Our target is an archaeal protein containing the N-terminal domain of the transcription regulator TrmB. The site is a long, mostly helical surface where hydrophobic side chains lie among charged ones.

Here is the target: MISFACKNISLKDLVTCSFELNKTDYSVFMFLMEHDGEFGVGDIAGIDGLERSTVQKAMKNLVSKNLVSRRQVNFSGGGYQFYYSILDKSKIKDRINTLIDGWHEKAREQIQKWDQYSSK

And here is our starting minibinder, 72 residues long: SSSSSSRARIISKFKALFAFLKEEKKKAKGNKEKEKKIEEMISFLKSFFFFFFKFFEKDLSEEEVKALLSSS

Every structure and effect here is predicted, and nothing is measured. We compare each variant with the parent sequence, the best design so far. Mutated residues always belong to the binder, and the partners they touch to the target.

## Variant 1

We begin with Arg9His/Leu21Ile/Lys37Glu. Arg9 only grazes target Asn97, Leu21 brushes Ala107 and Ile111, and Lys37 skims Gln110. The predicted interaction becomes much weaker, so we keep the parent sequence. No reliable bound arrangement emerges, leaving no contacts to explain why.

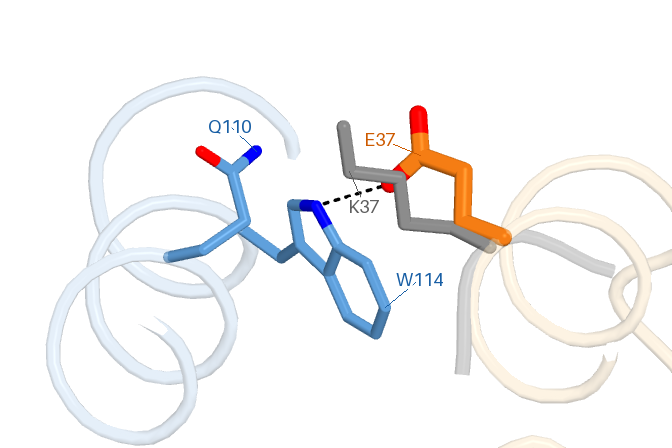
Lys37Glu near target Gln110 and Trp114, with the old side chain gray, the new one orange and target residues blue. Here and below, any dashes link polar atoms that lie close in one sampled model; the description keeps to bonds found in a majority of the models.

## Variant 2

Next comes Ile10Trp/Lys34Met/Lys37Asn/Ser47Tyr. Ile10 lies along the target helix from Lys93 to Ile100, Lys34 pairs with Asp115, and Ser47 touches Leu14. These mutations should weaken binding, and we drop them. Met34 and Asn37 meet Trp114, but the salt bridge goes, Trp10 loses Ile100 and Tyr47 loses Leu14. Perhaps the two large rings fit poorly.

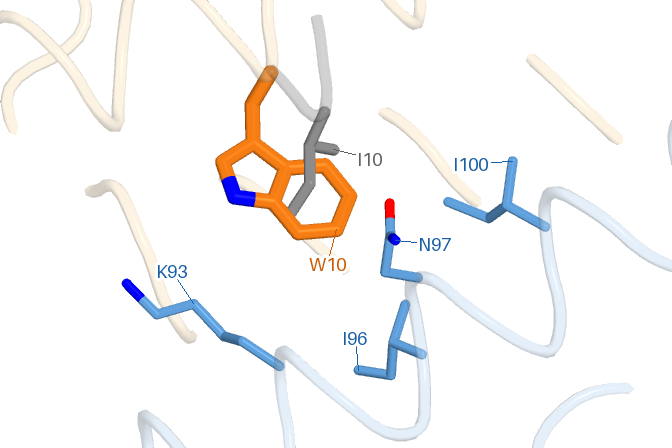
Ile10Trp beside target Lys93, Ile96, Asn97 and Ile100.

## Variant 3

Consider Leu45Ile/Ser47Asn/Phe53Ala/Phe55Tyr. Leu45 touches target Trp103, Ser47 touches Leu14, Phe53 has no stable partner, and Phe55 covers Met30, Met33 and Glu34. Modelled binding appears enhanced, and this becomes the parent sequence. Tyr55 keeps the ring's packing and adds a hydrogen bond to Glu34. That plausibly helps where hydrophobic and acidic residues meet, though we cannot separate the four mutations.

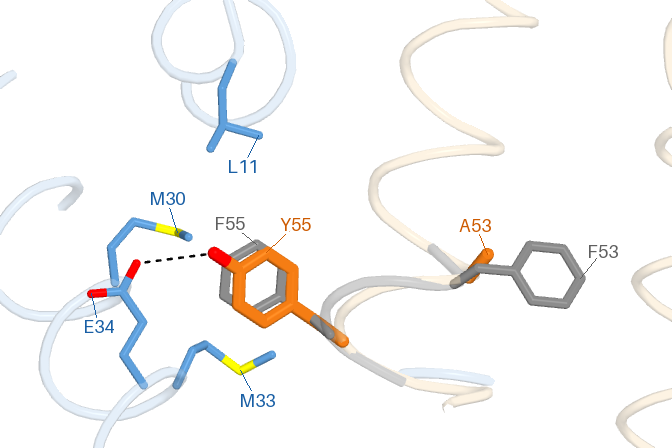
Phe55Tyr and Phe53Ala, with target Leu11, Met30, Met33 and Glu34.

## Variant 4

Now take Ser6Gln/Lys37Met/Ser43Asn. The serines hardly reach target Lys93 and Ile9, respectively, while Lys37 now rests on Trp114. The predicted interaction is stronger, so we carry all three forward. Gln6 hydrogen-bonds to Asp94 and the Ser90 backbone, and Met37 spans Ile111 and Trp114. Longer polar reach and better hydrophobic cover may both contribute.

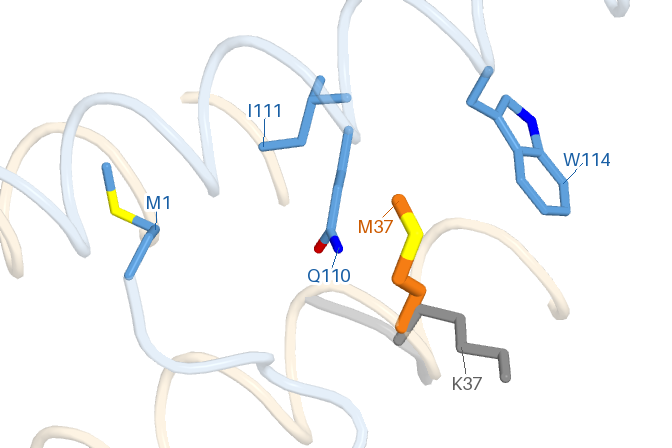
Lys37Met among target Gln110, Ile111 and Trp114.

## Variant 5

In Ile10Tyr/Phe44Met/Phe52Tyr/Tyr55Ser, we replace partners of target Asn97, Trp103, Ile96 and Met33, in that order. Binding is expected to be much weaker, and the parent sequence stays. Ser55 retains only a backbone hydrogen bond to Lys89, Met44 leaves Trp103, and binder Gln6 loses its hydrogen bonds. The lost aromatic packing is a likely contributor.

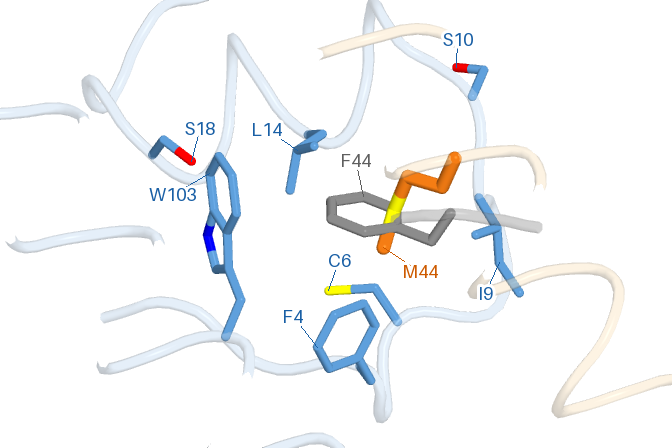
Phe44Met near target Phe4, Leu14 and Trp103.

## Variant 6

What about Phe14Tyr/Glu33Ser/Asn47Ile/Phe51Gly? The first three positions touch target Ile100, Trp114 and Ile9, while Phe51 nestles against Leu11, Val15 and Phe19. Computed binding appears greatly diminished, so we discard the set. The first three keep their partners, but Gly51 reaches nothing. Glycine probably uncovers that hydrophobic patch and may loosen the binder's helix.

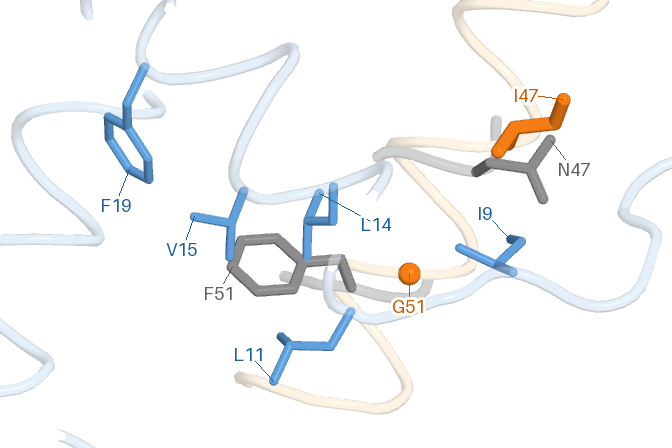
Phe51Gly and Asn47Ile, with target Ile9, Leu11, Val15 and Phe19.

## Variant 7

We turn to Ser3Trp/Arg9His/Phe56Val. Ser3 and Arg9 make only glancing contact, whereas Phe56 sits among target Met33, Lys89, Ile92, Lys93 and Ile96. The predicted interaction is about as strong as before, and the parent sequence stands. Val56 still reaches the last three, suggesting that a smaller hydrophobic residue can suffice.

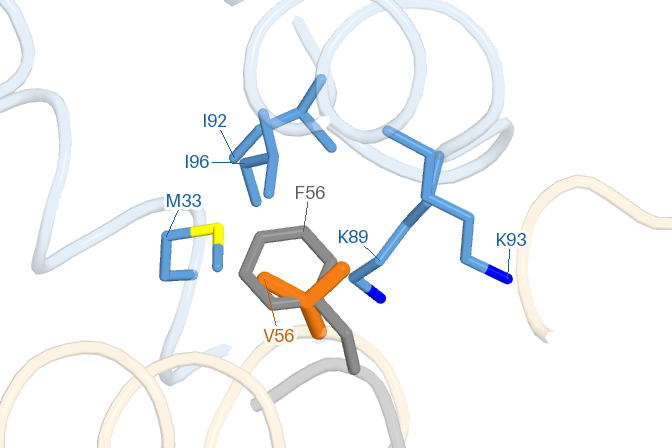
Phe56Val amid target Met33, Lys89, Ile92, Lys93 and Ile96.

## Variant 8

Lys22Arg/Asn47Gln/Phe56Leu revisits that pocket, also changing Lys22, which has no stable partner, and Asn47, which touches target Ile9. Predicted binding is little different, so nothing carries forward. Gln47 adds Leu14, and Leu56 contacts Met33, Lys89 and Ile92, apparently an adequate substitute for the ring.

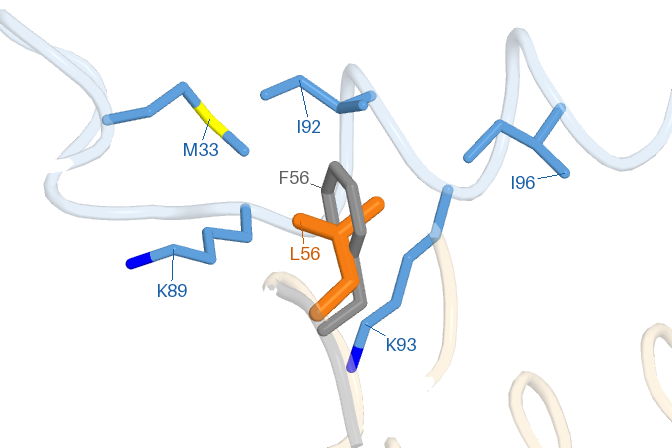
Phe56Leu beside target Met33, Lys89 and Ile92.

## Variant 9

With Asn31Ile/Glu33Phe/Lys34Trp/Ile45Leu, we change three neighbors of target Trp114 and one of Phe4 and Trp103. Modelled binding appears largely unaffected, and we keep the parent sequence. Both new rings meet Trp114, while Ile31 loses contact and the Asp115 salt bridge disappears. That bridge may be dispensable, or the rings may compensate.

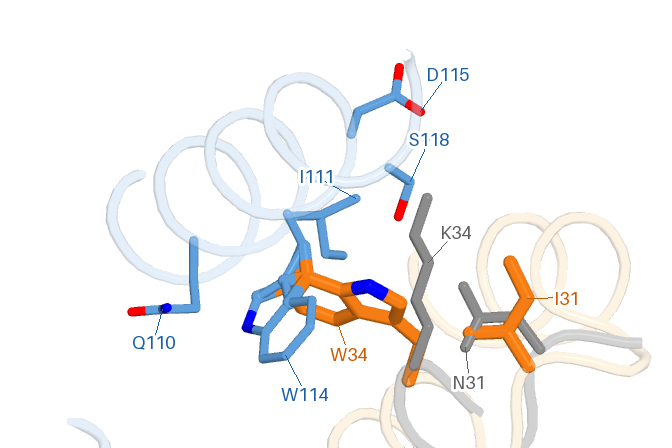
Lys34Trp and Asn31Ile near target Trp114 and Asp115.

## Variant 10

Here we have Lys13Met/Phe20Asn/Glu33Gln/Asn47Ala. Lys13 hydrogen-bonds to target Asn97 and pairs with Asp101, and Phe20 covers His104, Ala107, Arg108 and Ile111. The others touch Trp114 and Ile9. The predicted interaction is far weaker, and we drop the set. The binder cannot be placed with confidence, so we can only suspect the loss of Lys13's charge and Phe20's broad face.

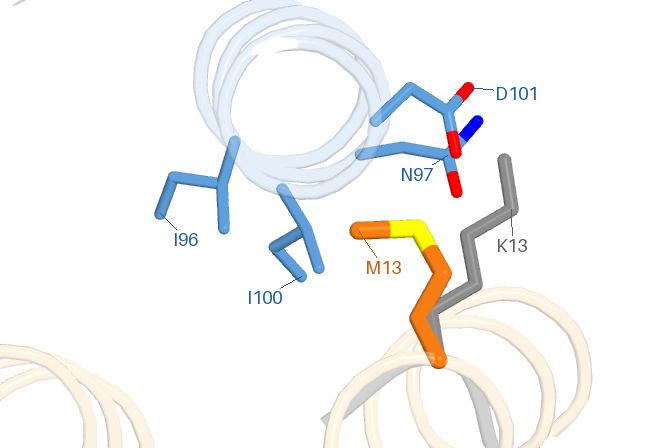
Lys13Met, superimposed on the parent sequence's pose, near target Asn97 and Asp101.

## Variant 11

Next is Leu17Phe/Phe20Tyr/Met41Phe/Phe48Tyr. The first three positions line the target helix from His104 to Ile111, and Phe48 contacts Leu14, Ser18, Phe19, Ile96 and Trp103. Binding is expected to stay about the same, so the parent sequence remains. Phe17 gains Trp103 and Ala107, while Tyr48 hydrogen-bonds to Ser18 but loses Leu14 and Phe19. Gains and losses may cancel.

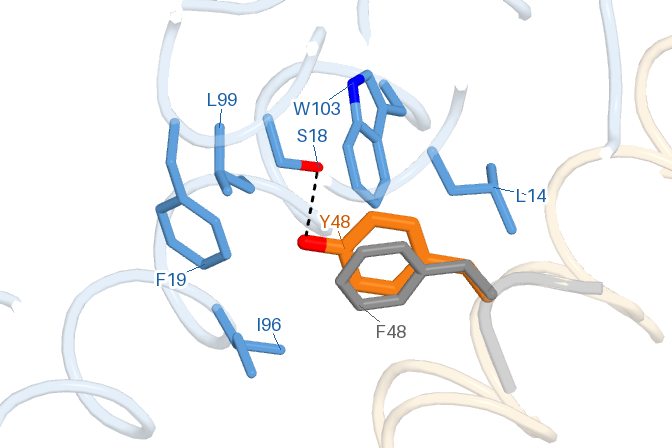
Phe48Tyr among target Leu14, Ser18, Phe19 and Trp103.

## Variant 12

Asn31Asp/Lys46Glu/Phe48Met/Phe56Leu changes a neighbor of target Trp114, a lysine without a stable partner, and two rings touching Ile96. Computed binding appears essentially unaffected, and we adopt nothing. Asp31 hydrogen-bonds to Trp114, Met48 retains Leu14, Ile96 and Trp103, and Leu56 occupies its pocket. Hydrophobic character may matter more than aromaticity at 48 and 56.

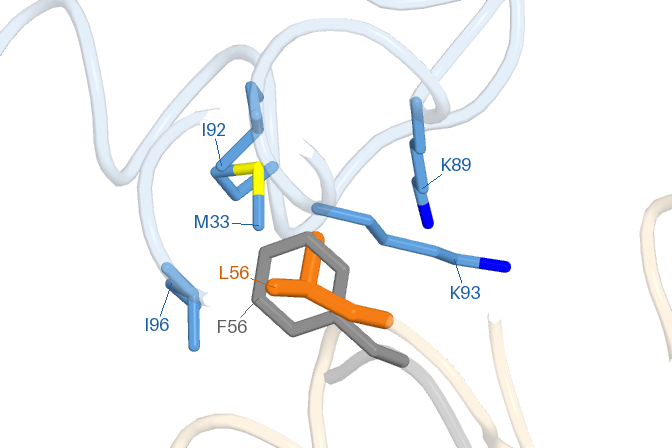
Phe56Leu with target Met33, Lys89, Ile92 and Lys93.

## Variant 13

Now consider Ala16Leu/Glu33Met/Lys34Glu/Phe56Ser. Ala16 grazes target His104, Glu33 touches Trp114, Lys34 pairs with Asp115, and Phe56 fills the pocket by Ile92. The predicted interaction is much weaker, so we set these aside. Without a trustworthy model of the complex, we must infer: serine may underfill the hydrophobic pocket, and Glu34 may repel Asp115.

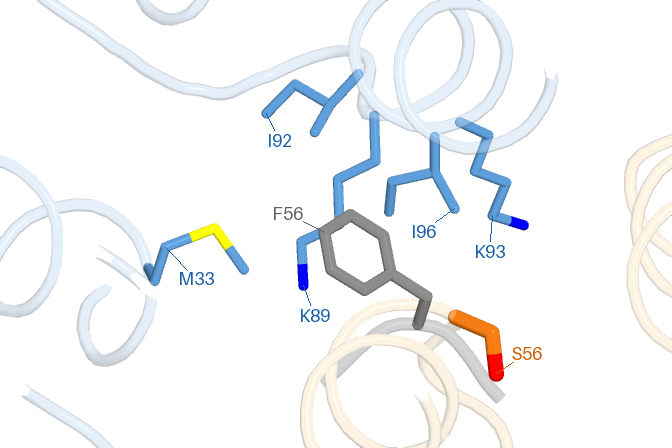
Phe56Ser, superimposed on the parent sequence's pose, near target Met33, Ile92 and Ile96.

## Variant 14

In Ile42Met/Lys58Gly/Ser70Glu, neither Ile42 nor Ser70 has a stable partner, and Lys58 sits in a loop near target Lys89. These mutations should make binding tighter, according to the prediction, and we carry them forward. None of the new residues makes lasting contact. Removing repulsion between the lysines is a plausible reason, though effects within the binder could contribute.

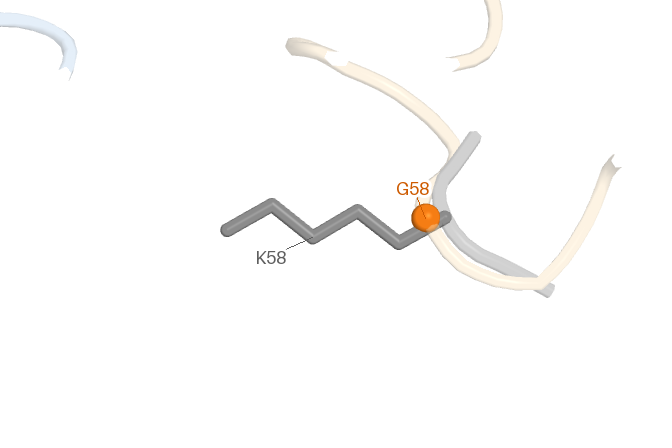
Lys58Gly, with no target residue near enough to draw.

## Variant 15

Take Phe14Tyr/Glu33Lys/Phe44Trp. Phe14 touches target Ile100, Glu33 touches Trp114, and Phe44 lies among Phe4, Ala5, Leu14 and Trp103. Modelled binding appears sharply diminished, and the parent sequence stays. Trp44 loses Phe4 and Ala5, and binder Phe48 loses Ile96. The larger ring may fit badly, although Phe14Tyr has now appeared in two much poorer variants.

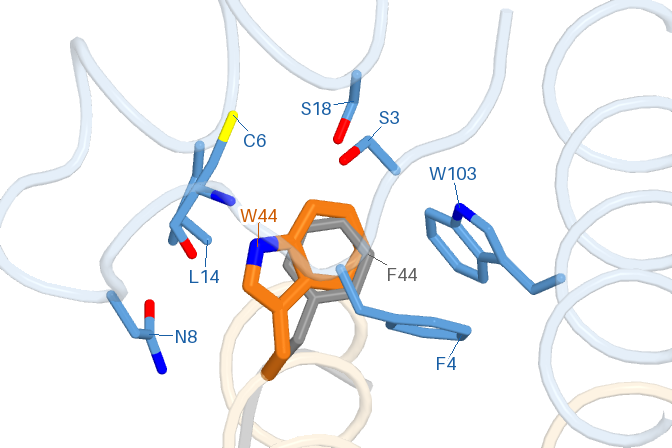
Phe44Trp near target Phe4, Leu14 and Trp103.

## Variant 16

Asn47Leu/Phe48His/Glu57Ala replaces a neighbor of target Ile9 and Leu14, the ring between Phe19 and Trp103, and a salt bridge to Lys93. The predicted interaction is far weaker, so we discard these. Leu47 adds Ser10, and His48 hydrogen-bonds to Ser18 but loses Phe19 and Ile96. A polar ring in hydrophobic surroundings, the missing salt bridge, or both could be responsible.

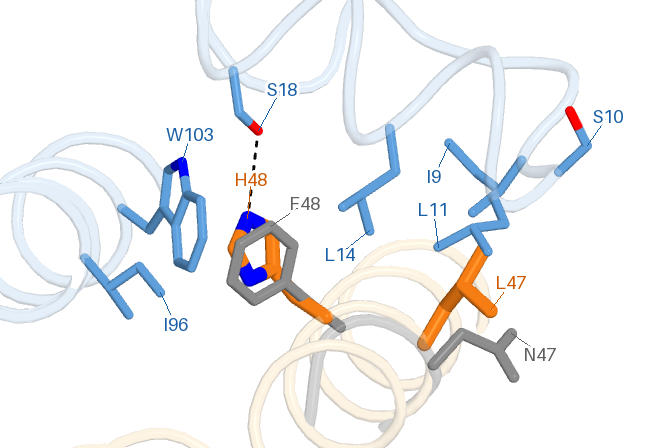
Phe48His and Asn47Leu, with target Ile9, Leu14, Ser18 and Trp103.

## Variant 17

Phe14Leu/Leu17Tyr/Glu33Val changes residues touching target Ile100, Trp103 with His104, and Trp114, respectively. Binding is expected to be about the same, and we retain the parent sequence. Those contacts persist, which may explain the result. Tyr17 also reaches Ala107 and hydrogen-bonds to the Trp103 backbone, without evident net benefit.

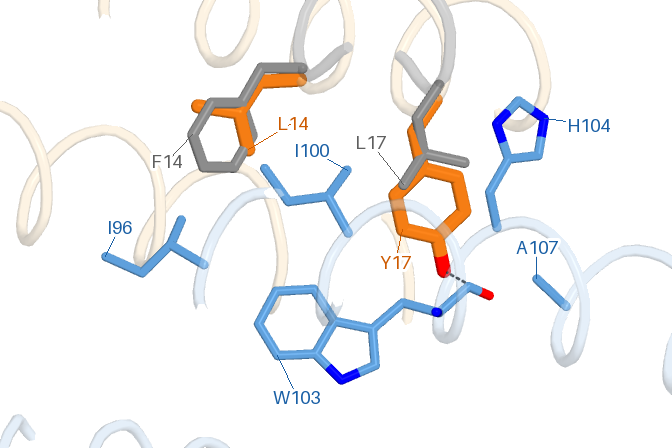
Leu17Tyr and Phe14Leu beside target Ile100, Trp103, His104 and Ala107.

## What this target wants

The best design is variant 14, which inherits the mutations of variants 3 and 4. Its modelled interface is confident, and it is predicted to bind far better than the start.

Its sequence is: SSSSSQRARIISKFKALFAFLKEEKKKAKGNKEKEKMIEEMMNFIKNFFFFFAKYFEGDLSEEEVKALLESS

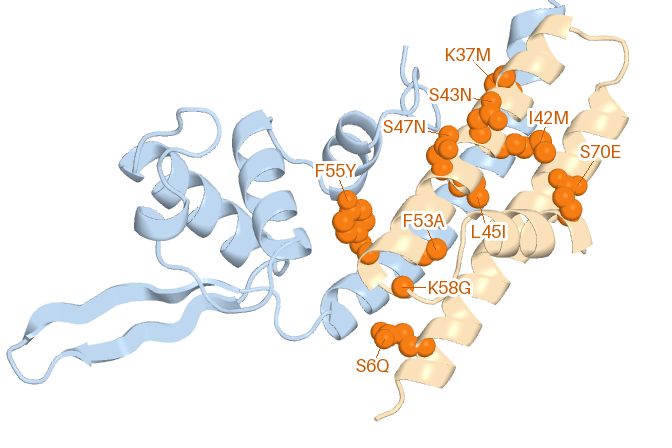
The final complex, with the target pale blue, the binder pale orange and side chains that differ from the start as orange spheres.

The predictions favor a hydrophobic stripe on the binder's second helix: Phe44, Phe48 and Phe51 against the target surface around Leu14, Phe19 and Trp103, with Phe52 and Phe56 by Ile96. Position 48 tolerates methionine or tyrosine, and 56 leucine or valine. On the first helix, they favor keeping Lys13 opposite target Asp101 and an aromatic ring at 20.

Around this core, they favor Gln6 and Tyr55 for hydrogen bonds, Met37 against target Ile111 and Trp114, and no positive charge at 58. They disfavor sets that put glycine at 51, serine at 55 or 56, histidine at 48, or methionine or tryptophan at 44. Because the mutations come in groups, each of these preferences remains an inference.